# Two helices against a greasy groove with a charged rim

## The site

Some protein surfaces ask for two kinds of chemistry at once. This one, on a bacterial SLATT domain-containing protein, is a helical surface where a greasy strip runs beside polar and charged side chains. A binder has to bury oily surface in the strip without leaving charges unmatched along the edge.

The target's sequence, possibly one domain of a longer protein: MEKSLIDKELDELYKEVADGQERGEKVGSWRKIAAYSLKVVAAGGSLIVATGLLEPADQGIGIAVLLAIFADTISSNHKRLIAEVEAGYAFRALRSRVKGEFNREASPLYSAANTENESAVKELEQLKKRAHIALSDGIAEIRSKLEKSDIEALKALSLDQERSGLSGADPNA

The greasy strip includes target residues V40, V41, G44, I48, L67 and F70. Near it lie the positive R23 and R80, the negative E84, E147 and D150, and the polar S76 and N77.

The binder is a 63-residue minibinder, two helices joined by a short loop: SIAIIVLAAFLFILSPQLSYVKYSADYSDSPYAKEFAKEQKKKQKKIMKILKKILKKQIKKEQ

Predicted starting complex, target first:
Amino acid sequence: MEKSLIDKELDELYKEVADGQERGEKVGSWRKIAAYSLKVVAAGGSLIVATGLLEPADQGIGIAVLLAIFADTISSNHKRLIAEVEAGYAFRALRSRVKGEFNREASPLYSAANTENESAVKELEQLKKRAHIALSDGIAEIRSKLEKSDIEALKALSLDQERSGLSGADPNA
Amino acid sequence: SIAIIVLAAFLFILSPQLSYVKYSADYSDSPYAKEFAKEQKKKQKKIMKILKKILKKQIKKEQ
């Protein structure tokens, strides 16, 4: 038996933090795409209006309404993207803080713990419990913030659909 | 031909939007993130259909 229960739980918490950090980094590469997309919509819309590239009668929706819906869709995704990137930064900071504090305090104990000094073993266990609490509390805080951002985004999307009338046309709404 | 390029650009930027909305929902425990992704997917599909229809009409006009 090589790992205690606390060691297994710490491994799982550090993995959860690492996964959260990785998610934010991967989503971060898409932030440039979202920002570029907003610029393309602005430039493309201005070009269409200025040159009359599309006939107003070609669509069931006017060009101005289409551009507004398009920009709103991209902006809504972009806001959630920012929140996820920020959560990734928070996971990185949580990992760095907790691991750094643990390593600084545990480092002088390892030699004595390896020689079965009971005081050093107990103190190391208390440091592990402290790290477990810090990780658990930090993860819950970050996830709570992200959930609140998701709720706000969903409320904003529902309100937009009522204003645009799209919700009334959705058979699954 | 410029109109076709602008319309194709609009279609091209919607595809990545769907990708990261789905990615966000796949990794979330939150039902609100999943519901947002569902509603956003519906909205983007409607916009995609409209843009494709406009693009097809414009291509036929230029043929």
């Amino acid at each position: 038996m090589e790992k205690s229960l606390i060691d297994k739980e710490l491994d799982e918490l550090y993995k959860e933090v690492a996964d959260g950090q990785e998610r934010g980094e991967k989503v971060g590469s898409w932030r440039k795409i979202a920002a570029y997309s907003l610029k393309v919509v602005a430039a493309g819309g201005s070009l269409i209006v200025a040159t009359g590239l599309l006939e107003p009668a070609d669509q069931g929706i006017g060009i101005a309404v289409l551009l507004a819906i398009f920009a709103d869709t991209i902006s809504s995704n972009h806001k959630r993207l920012i929140a996820e990137v920020e959560a990734g930064y928070a996971f990185r900071a949580l990992r760095s803080r907790v691991k750094g504090e643990f390593n600084r305090e545990a480092s002088p104990l390892y030699s004595a713990a390896n020689t079965e000094n009971e005081s050093a073993v107990k103190e190391l266990e208390q440091l592990k419990k402290r790290a477990h609490i810090a990780l658990s509390d930090g993860i819950a805080e970050i996830r709570s913030k992200l959930e609140k951002s998701d709720i706000e985004a969903l409320k904003a999307l529902s309100l937009d659909q009522e204003r645009s009338g799209l919700s009334g046309a959705d058979p699954n709404a | 031909s410029i109109a076709i390029i602008v319309l194709a650009a609009f279609l091209f930027i919607l595809s990545p939007q769907l990708s990261y909305v789905k990615y966000s929902a796949d990794y979330s425990d939150s039902p609100y993130a999943k519901e947002f992704a569902k509603e956003q997917k519906k909205k983007q599909k409607k916009i995609m259909k409209i843009l494709k229809k406009i693009l097809k009409k414009q291509i036929k006009k230029e043929q």

Every structure and outcome here is computed by a prediction model; nothing has been measured in an assay. For this first design, the model finds no dependable position on the target.

## Both helices, before a settled position

What if four residues change together, F10I on helix 1 with F36Y, I47A and E62K on helix 2? The set is expected to hurt, so the current lead stays. Neither version settles on the target, so no contacts can explain the result or single out a substitution.

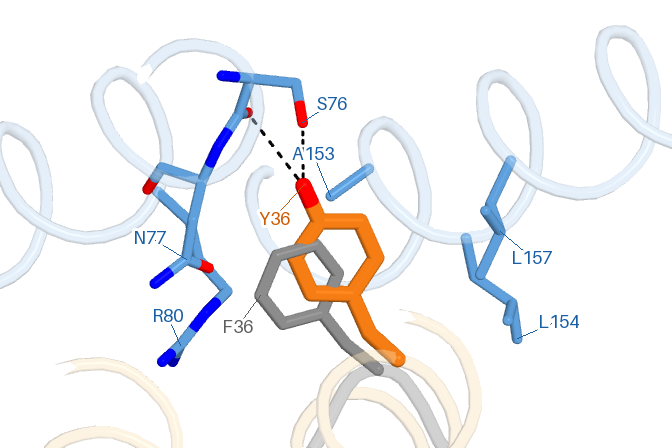
Binder substitution F36Y, old side chain gray and new one orange, with target residues S76, N77, R80, A153, L154 and L157 in blue. The close-ups each come from a single predicted structure, whose polar contacts are dashed; some don't hold up in repeat predictions, and the text doesn't count them.

And F10Y alone, which adds a hydroxyl to the ring on helix 1? This too is predicted to be worse, and the lead is unchanged. With no reliable placement before or after, the contacts are silent on why.

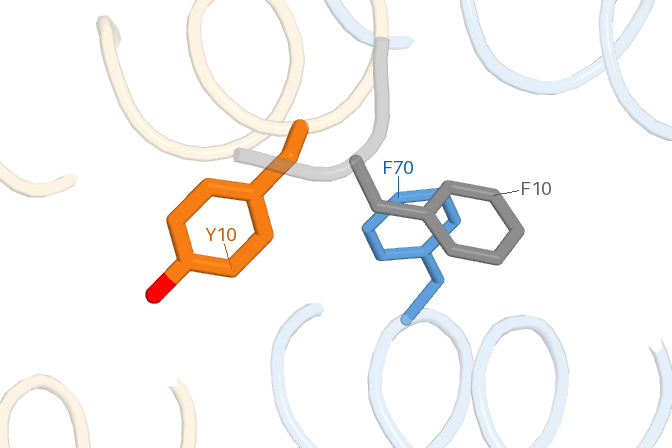
Binder substitution F10Y, with the old binder laid onto the new pose and target residue F70 shown.

Suppose both helices become more polar, through V6Q and Y20Q on helix 1 and A33R and K43S on helix 2. The model expects harm, and the set is dropped. Again there is no trustworthy interface to read, and the four effects can't be separated.

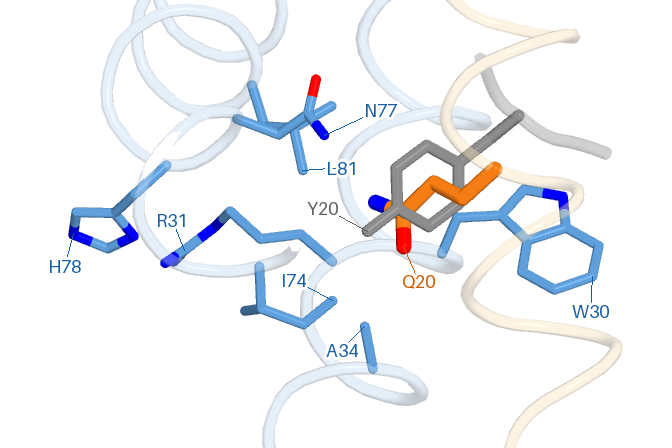
Binder substitution Y20Q near target residues W30, R31, A34, I74, N77, H78 and L81.

Does helix 2 need a side chain at position 36 at all? F36G removes it, and the prediction worsens; F36 stays. Glycine offers no greasy surface, which may be the cost, though no settled contacts exist to confirm it.

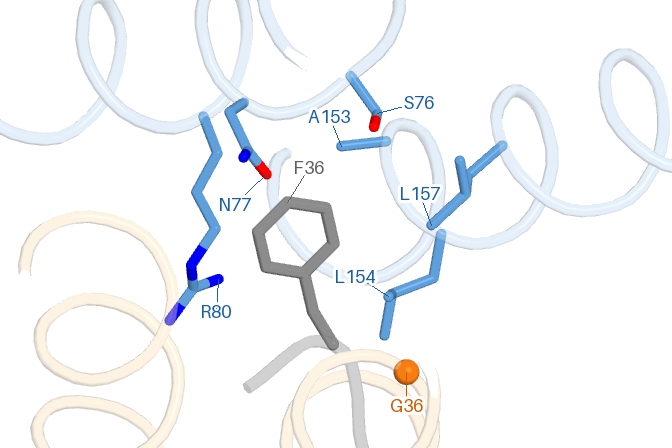
Binder substitution F36G near target residues S76, N77, R80, A153, L154 and L157.

## The end of helix 2 and the loop

What does I54L do, swapping one greasy side chain for another of the same size near the end of helix 2? It is expected to help greatly, and becomes the current lead. The binder now has a readable position, yet its L54 only grazes the target's L66. That slight contact doesn't account for so large a gain.

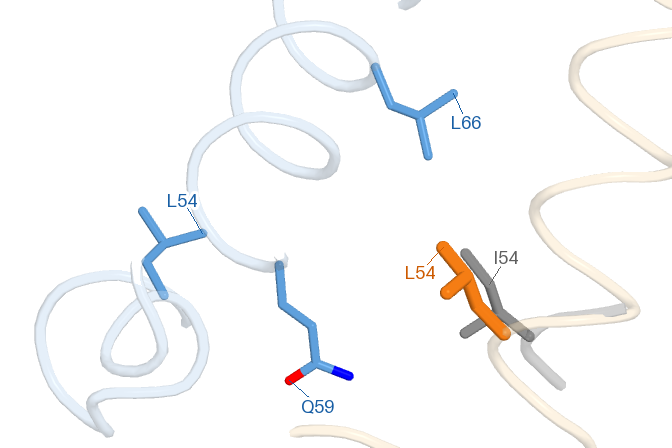
Binder substitution I54L near target residues L54, Q59 and L66.

The loop faces charges of both signs, so how does a negative side chain fare there, in S28D? Badly: the predicted loss is large, and S28 is kept. S28 lightly touches the target's R23 and R80. D28 gains a salt bridge with R80 but sits close to the target's E84 and D150, and that repulsion between like charges may outweigh the attraction.

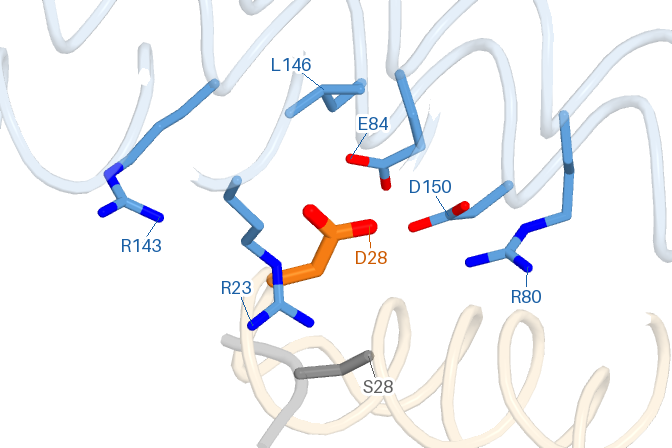
Binder substitution S28D near target residues R23, R80, E84, R143, L146 and D150.

## The helix ends and the acidic edge

Now four substitutions trim or swap side chains: I2A and V6T on helix 1, Y32A and E39Q on helix 2. Together they are expected to help, and all four are carried forward. A2 keeps only light contact with the target's L47 and L53, while T6 still meets G44 and I48. A32 gives up E147 and L154 but stays against D150 and I151, and Q39 holds the contact with L157. The smaller side chains may simply fit more easily; which of them matters is unknown.

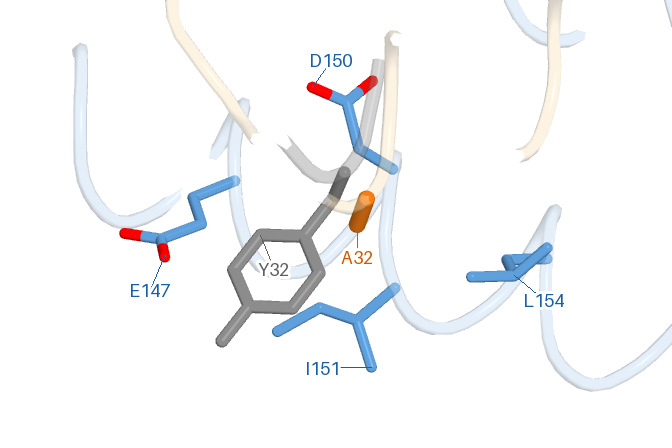
Binder substitution Y32A near target residues E147, D150, I151 and L154.

Since acidic target residues lie beside position 32, what does a positive charge do there, in A32R? The outlook gets worse, and A32 remains. R32 does form a salt bridge with the target's E147 and also touches I151 and L154. Meanwhile, the binder's A33 loses D150 and its L51 loses F70. The bulk of arginine may cost more than its charge earns.

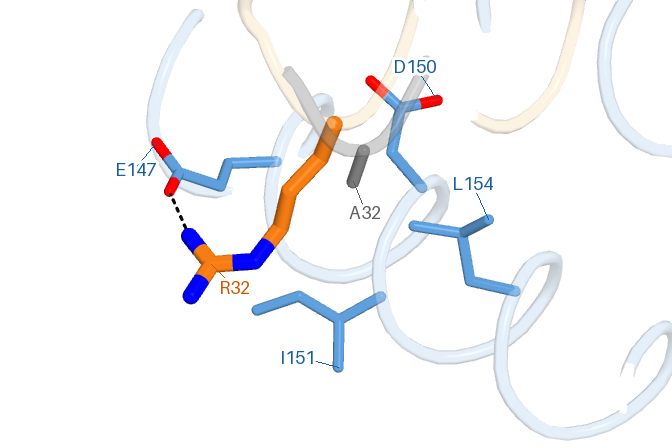
Binder substitution A32R near target residues E147, D150, I151 and L154.

## Position 36 and the top of helix 1

How does the lead take S19Q on helix 1, S28E in the loop, and F36M with I47L on helix 2? It is expected to suffer badly, and none is kept. The settled position disappears, taking with it S19's contact with the target's W30, F36's with S76, R80, A153, L154 and L157, and I47's with I69 and F70. Trading the flat aromatic F36 for methionine may contribute, but the set can't be untangled.

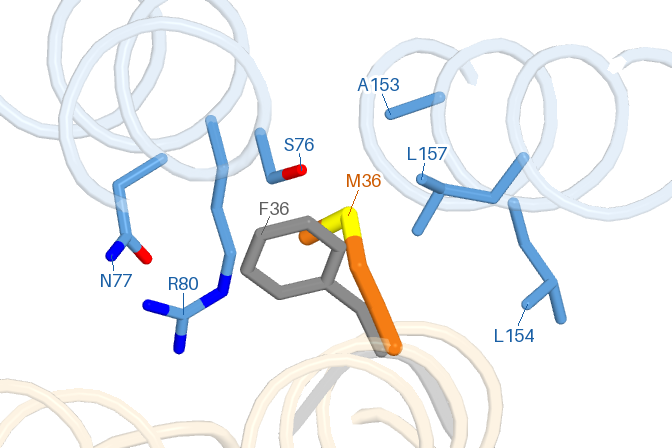
Binder substitution F36M near target residues S76, N77, R80, A153, L154 and L157.

What about a larger aromatic at the end of helix 1, Y27W? A large loss is predicted, so Y27 stays. Its backbone hydrogen bond to the target's R23 gives way to side-chain contacts with R23, R143 and L146. Hydrogen bonds from S24 to E84 and from S30 to D150 appear, but F10 loses V40, L67 and F70. That lost greasy contact is a likely reason.

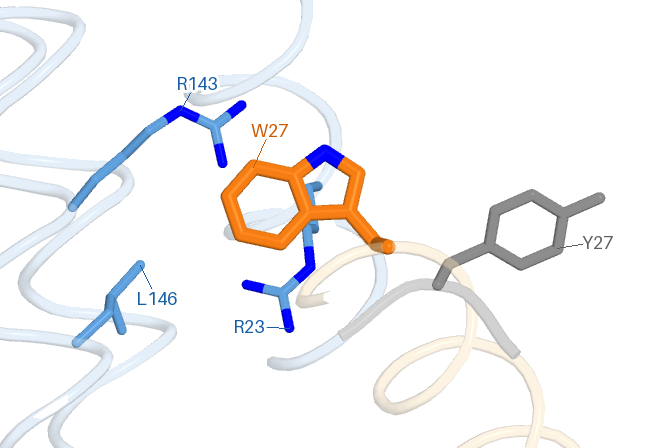
Binder substitution Y27W near target residues R23, R143 and L146.

Next come T6I, F10R and P16V on helix 1, with E35M on helix 2. Can the lead absorb them? The model expects severe harm, and they are discarded. No dependable position survives. Before, F10 sat among the target's V40, V41, G44, L67 and F70; T6 met G44 and I48, P16 met W30 and I33, and E35 met L154. A positive charge in F10's greasy surroundings is a plausible culprit, though not an isolated one.

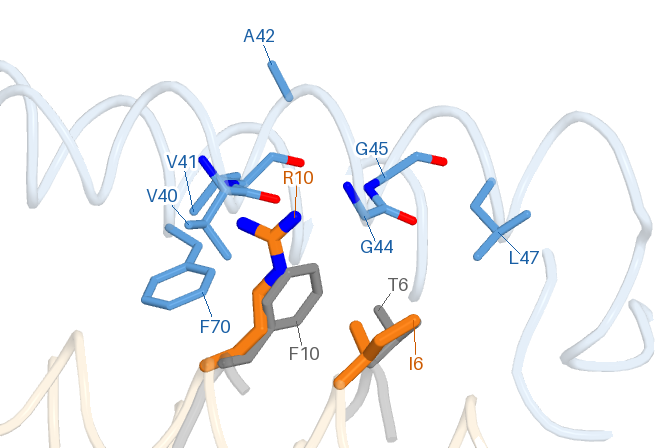
Binder substitutions F10R and T6I, with the variant laid onto the earlier design's pose, near target residues V40, V41, A42, G44, G45, L47 and F70.

## Position 36 and the loop

Would a bigger aromatic suit helix 2, in F36W? Yes, it is expected to help, and W36 joins the current lead. F36 touched the target's S76, R80, A153, L154 and L157. W36 hydrogen-bonds to S76, keeps the other four and adds N77. Tryptophan is both broad and able to hydrogen-bond, which probably suits this mix of greasy and polar neighbors.

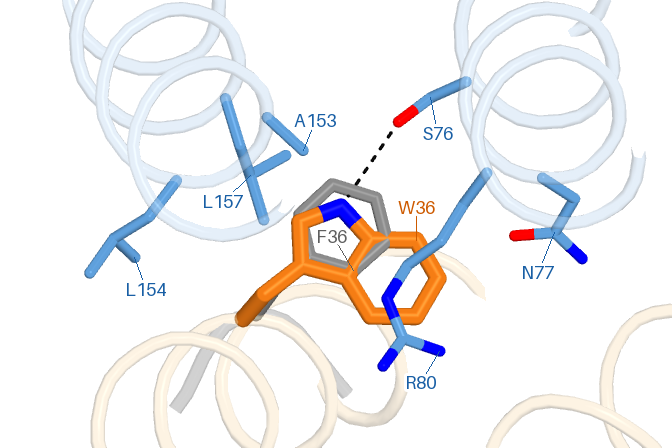
Binder substitution F36W near target residues S76, N77, R80, A153, L154 and L157.

In the loop, does S30N make a difference? Hardly any is predicted, and the lead keeps S30. Either side chain hydrogen-bonds to the target's D150. N30 also touches E147, while the neighboring D29 loses its salt bridge with R23, so gains and losses may roughly cancel.

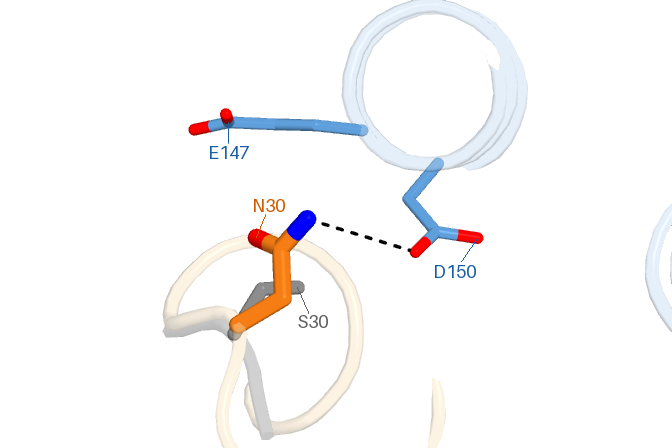
Binder substitution S30N near target residues E147 and D150.

## The greasy center and the rim

With the binder now settled, what does F10Y do? It is expected to hurt badly, and F10 stays. Y10's side chain hydrogen-bonds to the backbone of the target's V41 and G45 and still touches V41, L67 and F70, but contact with G44 and I48 goes. A polar hydroxyl is probably costly in such greasy surroundings, even with partners.

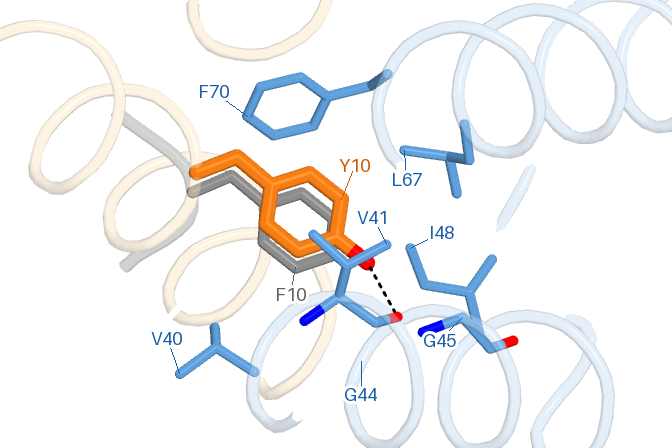
Binder substitution F10Y near target residues V40, V41, G44, G45, I48, L67 and F70.

Four substitutions then arrive together: Y27T on helix 1, S28D and S30N in the loop, and Q40L on helix 2. Do they work as a group? They are expected to help, and all become part of the current lead. T27 hydrogen-bonds to the target's R23, D28 forms salt bridges with both R23 and R80 despite nearby E84, and N30 keeps its bond to D150. L40 exchanges Q40's hydrogen bonds to T73 and N77 for contact with T73, S76 and L157. D28's two positive partners may now offset the repulsion, but no single change can claim the gain.

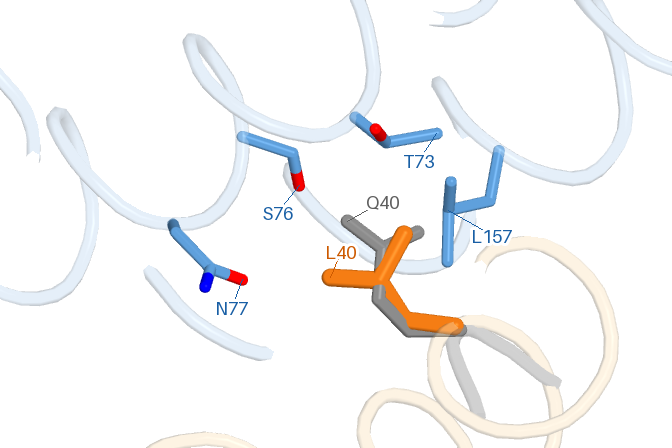
Binder substitution Q40L near target residues T73, S76, N77 and L157.

## The middle of helix 1

What follows from F10Y, P16N and Q17S on helix 1 plus A32L on helix 2? A severe setback, by the model's estimate, and the lead is unchanged. The binder shifts on the target. Y10 keeps only V41, and S17 keeps a hydrogen bond to N77 but loses A34, I74 and S37. N16 still reaches W30 and I33, and L32 swaps I151 for A153 and L154. The added hydroxyl at position 10 may again be costly, but its share is unclear.

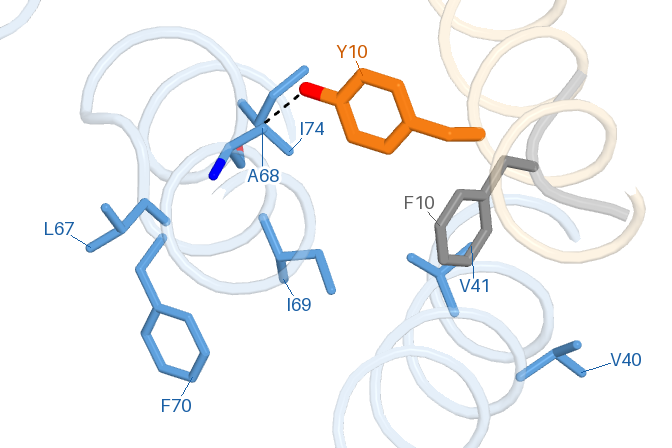
Binder substitution F10Y near target residues V40, V41, L67, A68, I69, F70 and I74.

And P16F, Q17N and Y23F on helix 1, with K43L on helix 2? These are expected to hurt badly too, and the lead stands. The settled position vanishes. With it go P16's contacts with the target's W30 and I33, Q17's with A34, S37, I74 and N77, Y23's with R23, K26, V27 and W30, and K43's with I69 and T73. Phenylalanine's extra bulk at position 16 may be one problem among four.

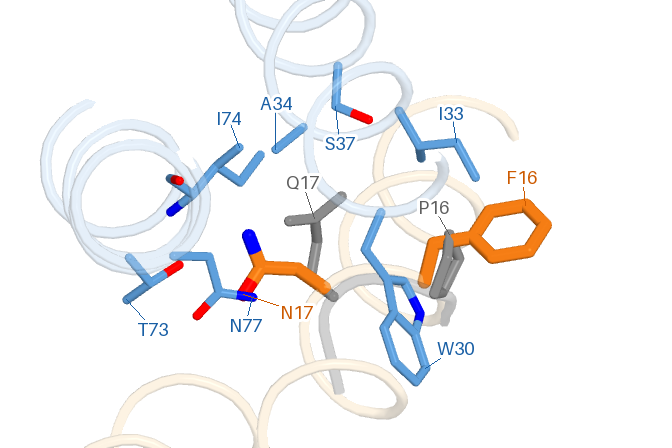
Binder substitutions Q17N and P16F, with the variant laid onto the earlier design's pose, near target residues W30, I33, A34, S37, T73, I74 and N77.

## The best design

The best design overall is the lead completed by Y27T, S28D, S30N and Q40L. It is predicted to be far better than the starting design, with a confidently modelled interface: SAAIITLAAFLFILSPQLSYVKYSADTDDNPAAKEWAKQLKKKQKKIMKILKKLLKKQIKKEQ

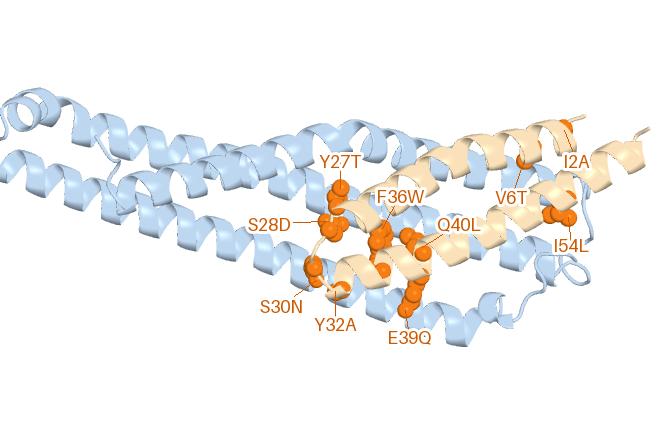
The whole final complex, target pale blue and binder pale orange, with side chains that differ from the start as orange spheres.

## What this target wants from a binder

The predictions favor a greasy, purely hydrocarbon aromatic at binder position 10, set among the target's V40, V41, G44, I48, L67 and F70. Tyrosine there is expected to hurt even on its own; isoleucine and arginine appear only in sets that lose ground.

Position 36 favors a broad aromatic, with tryptophan the best seen, against the target's S76, N77, R80 and A153. Glycine is expected to hurt there. Position 32, beside D150 and I151, seems to prefer a small side chain: arginine hurts alone, and leucine falls within a losing set.

Along the rim, charge needs context. D28 is predicted to hurt alone but belongs to a later set that helps, where it pairs with both R23 and R80. Position 30 accepts serine or asparagine, each bonding to D150. Tryptophan at 27 is best avoided; threonine there, like leucine at 40, comes only within a helpful set.

P16 and Q17 look worth keeping, since every set that changes either one is expected to do badly, though neither is tested alone. Leucine at 54 is strongly favored over isoleucine, for reasons the contacts don't reveal.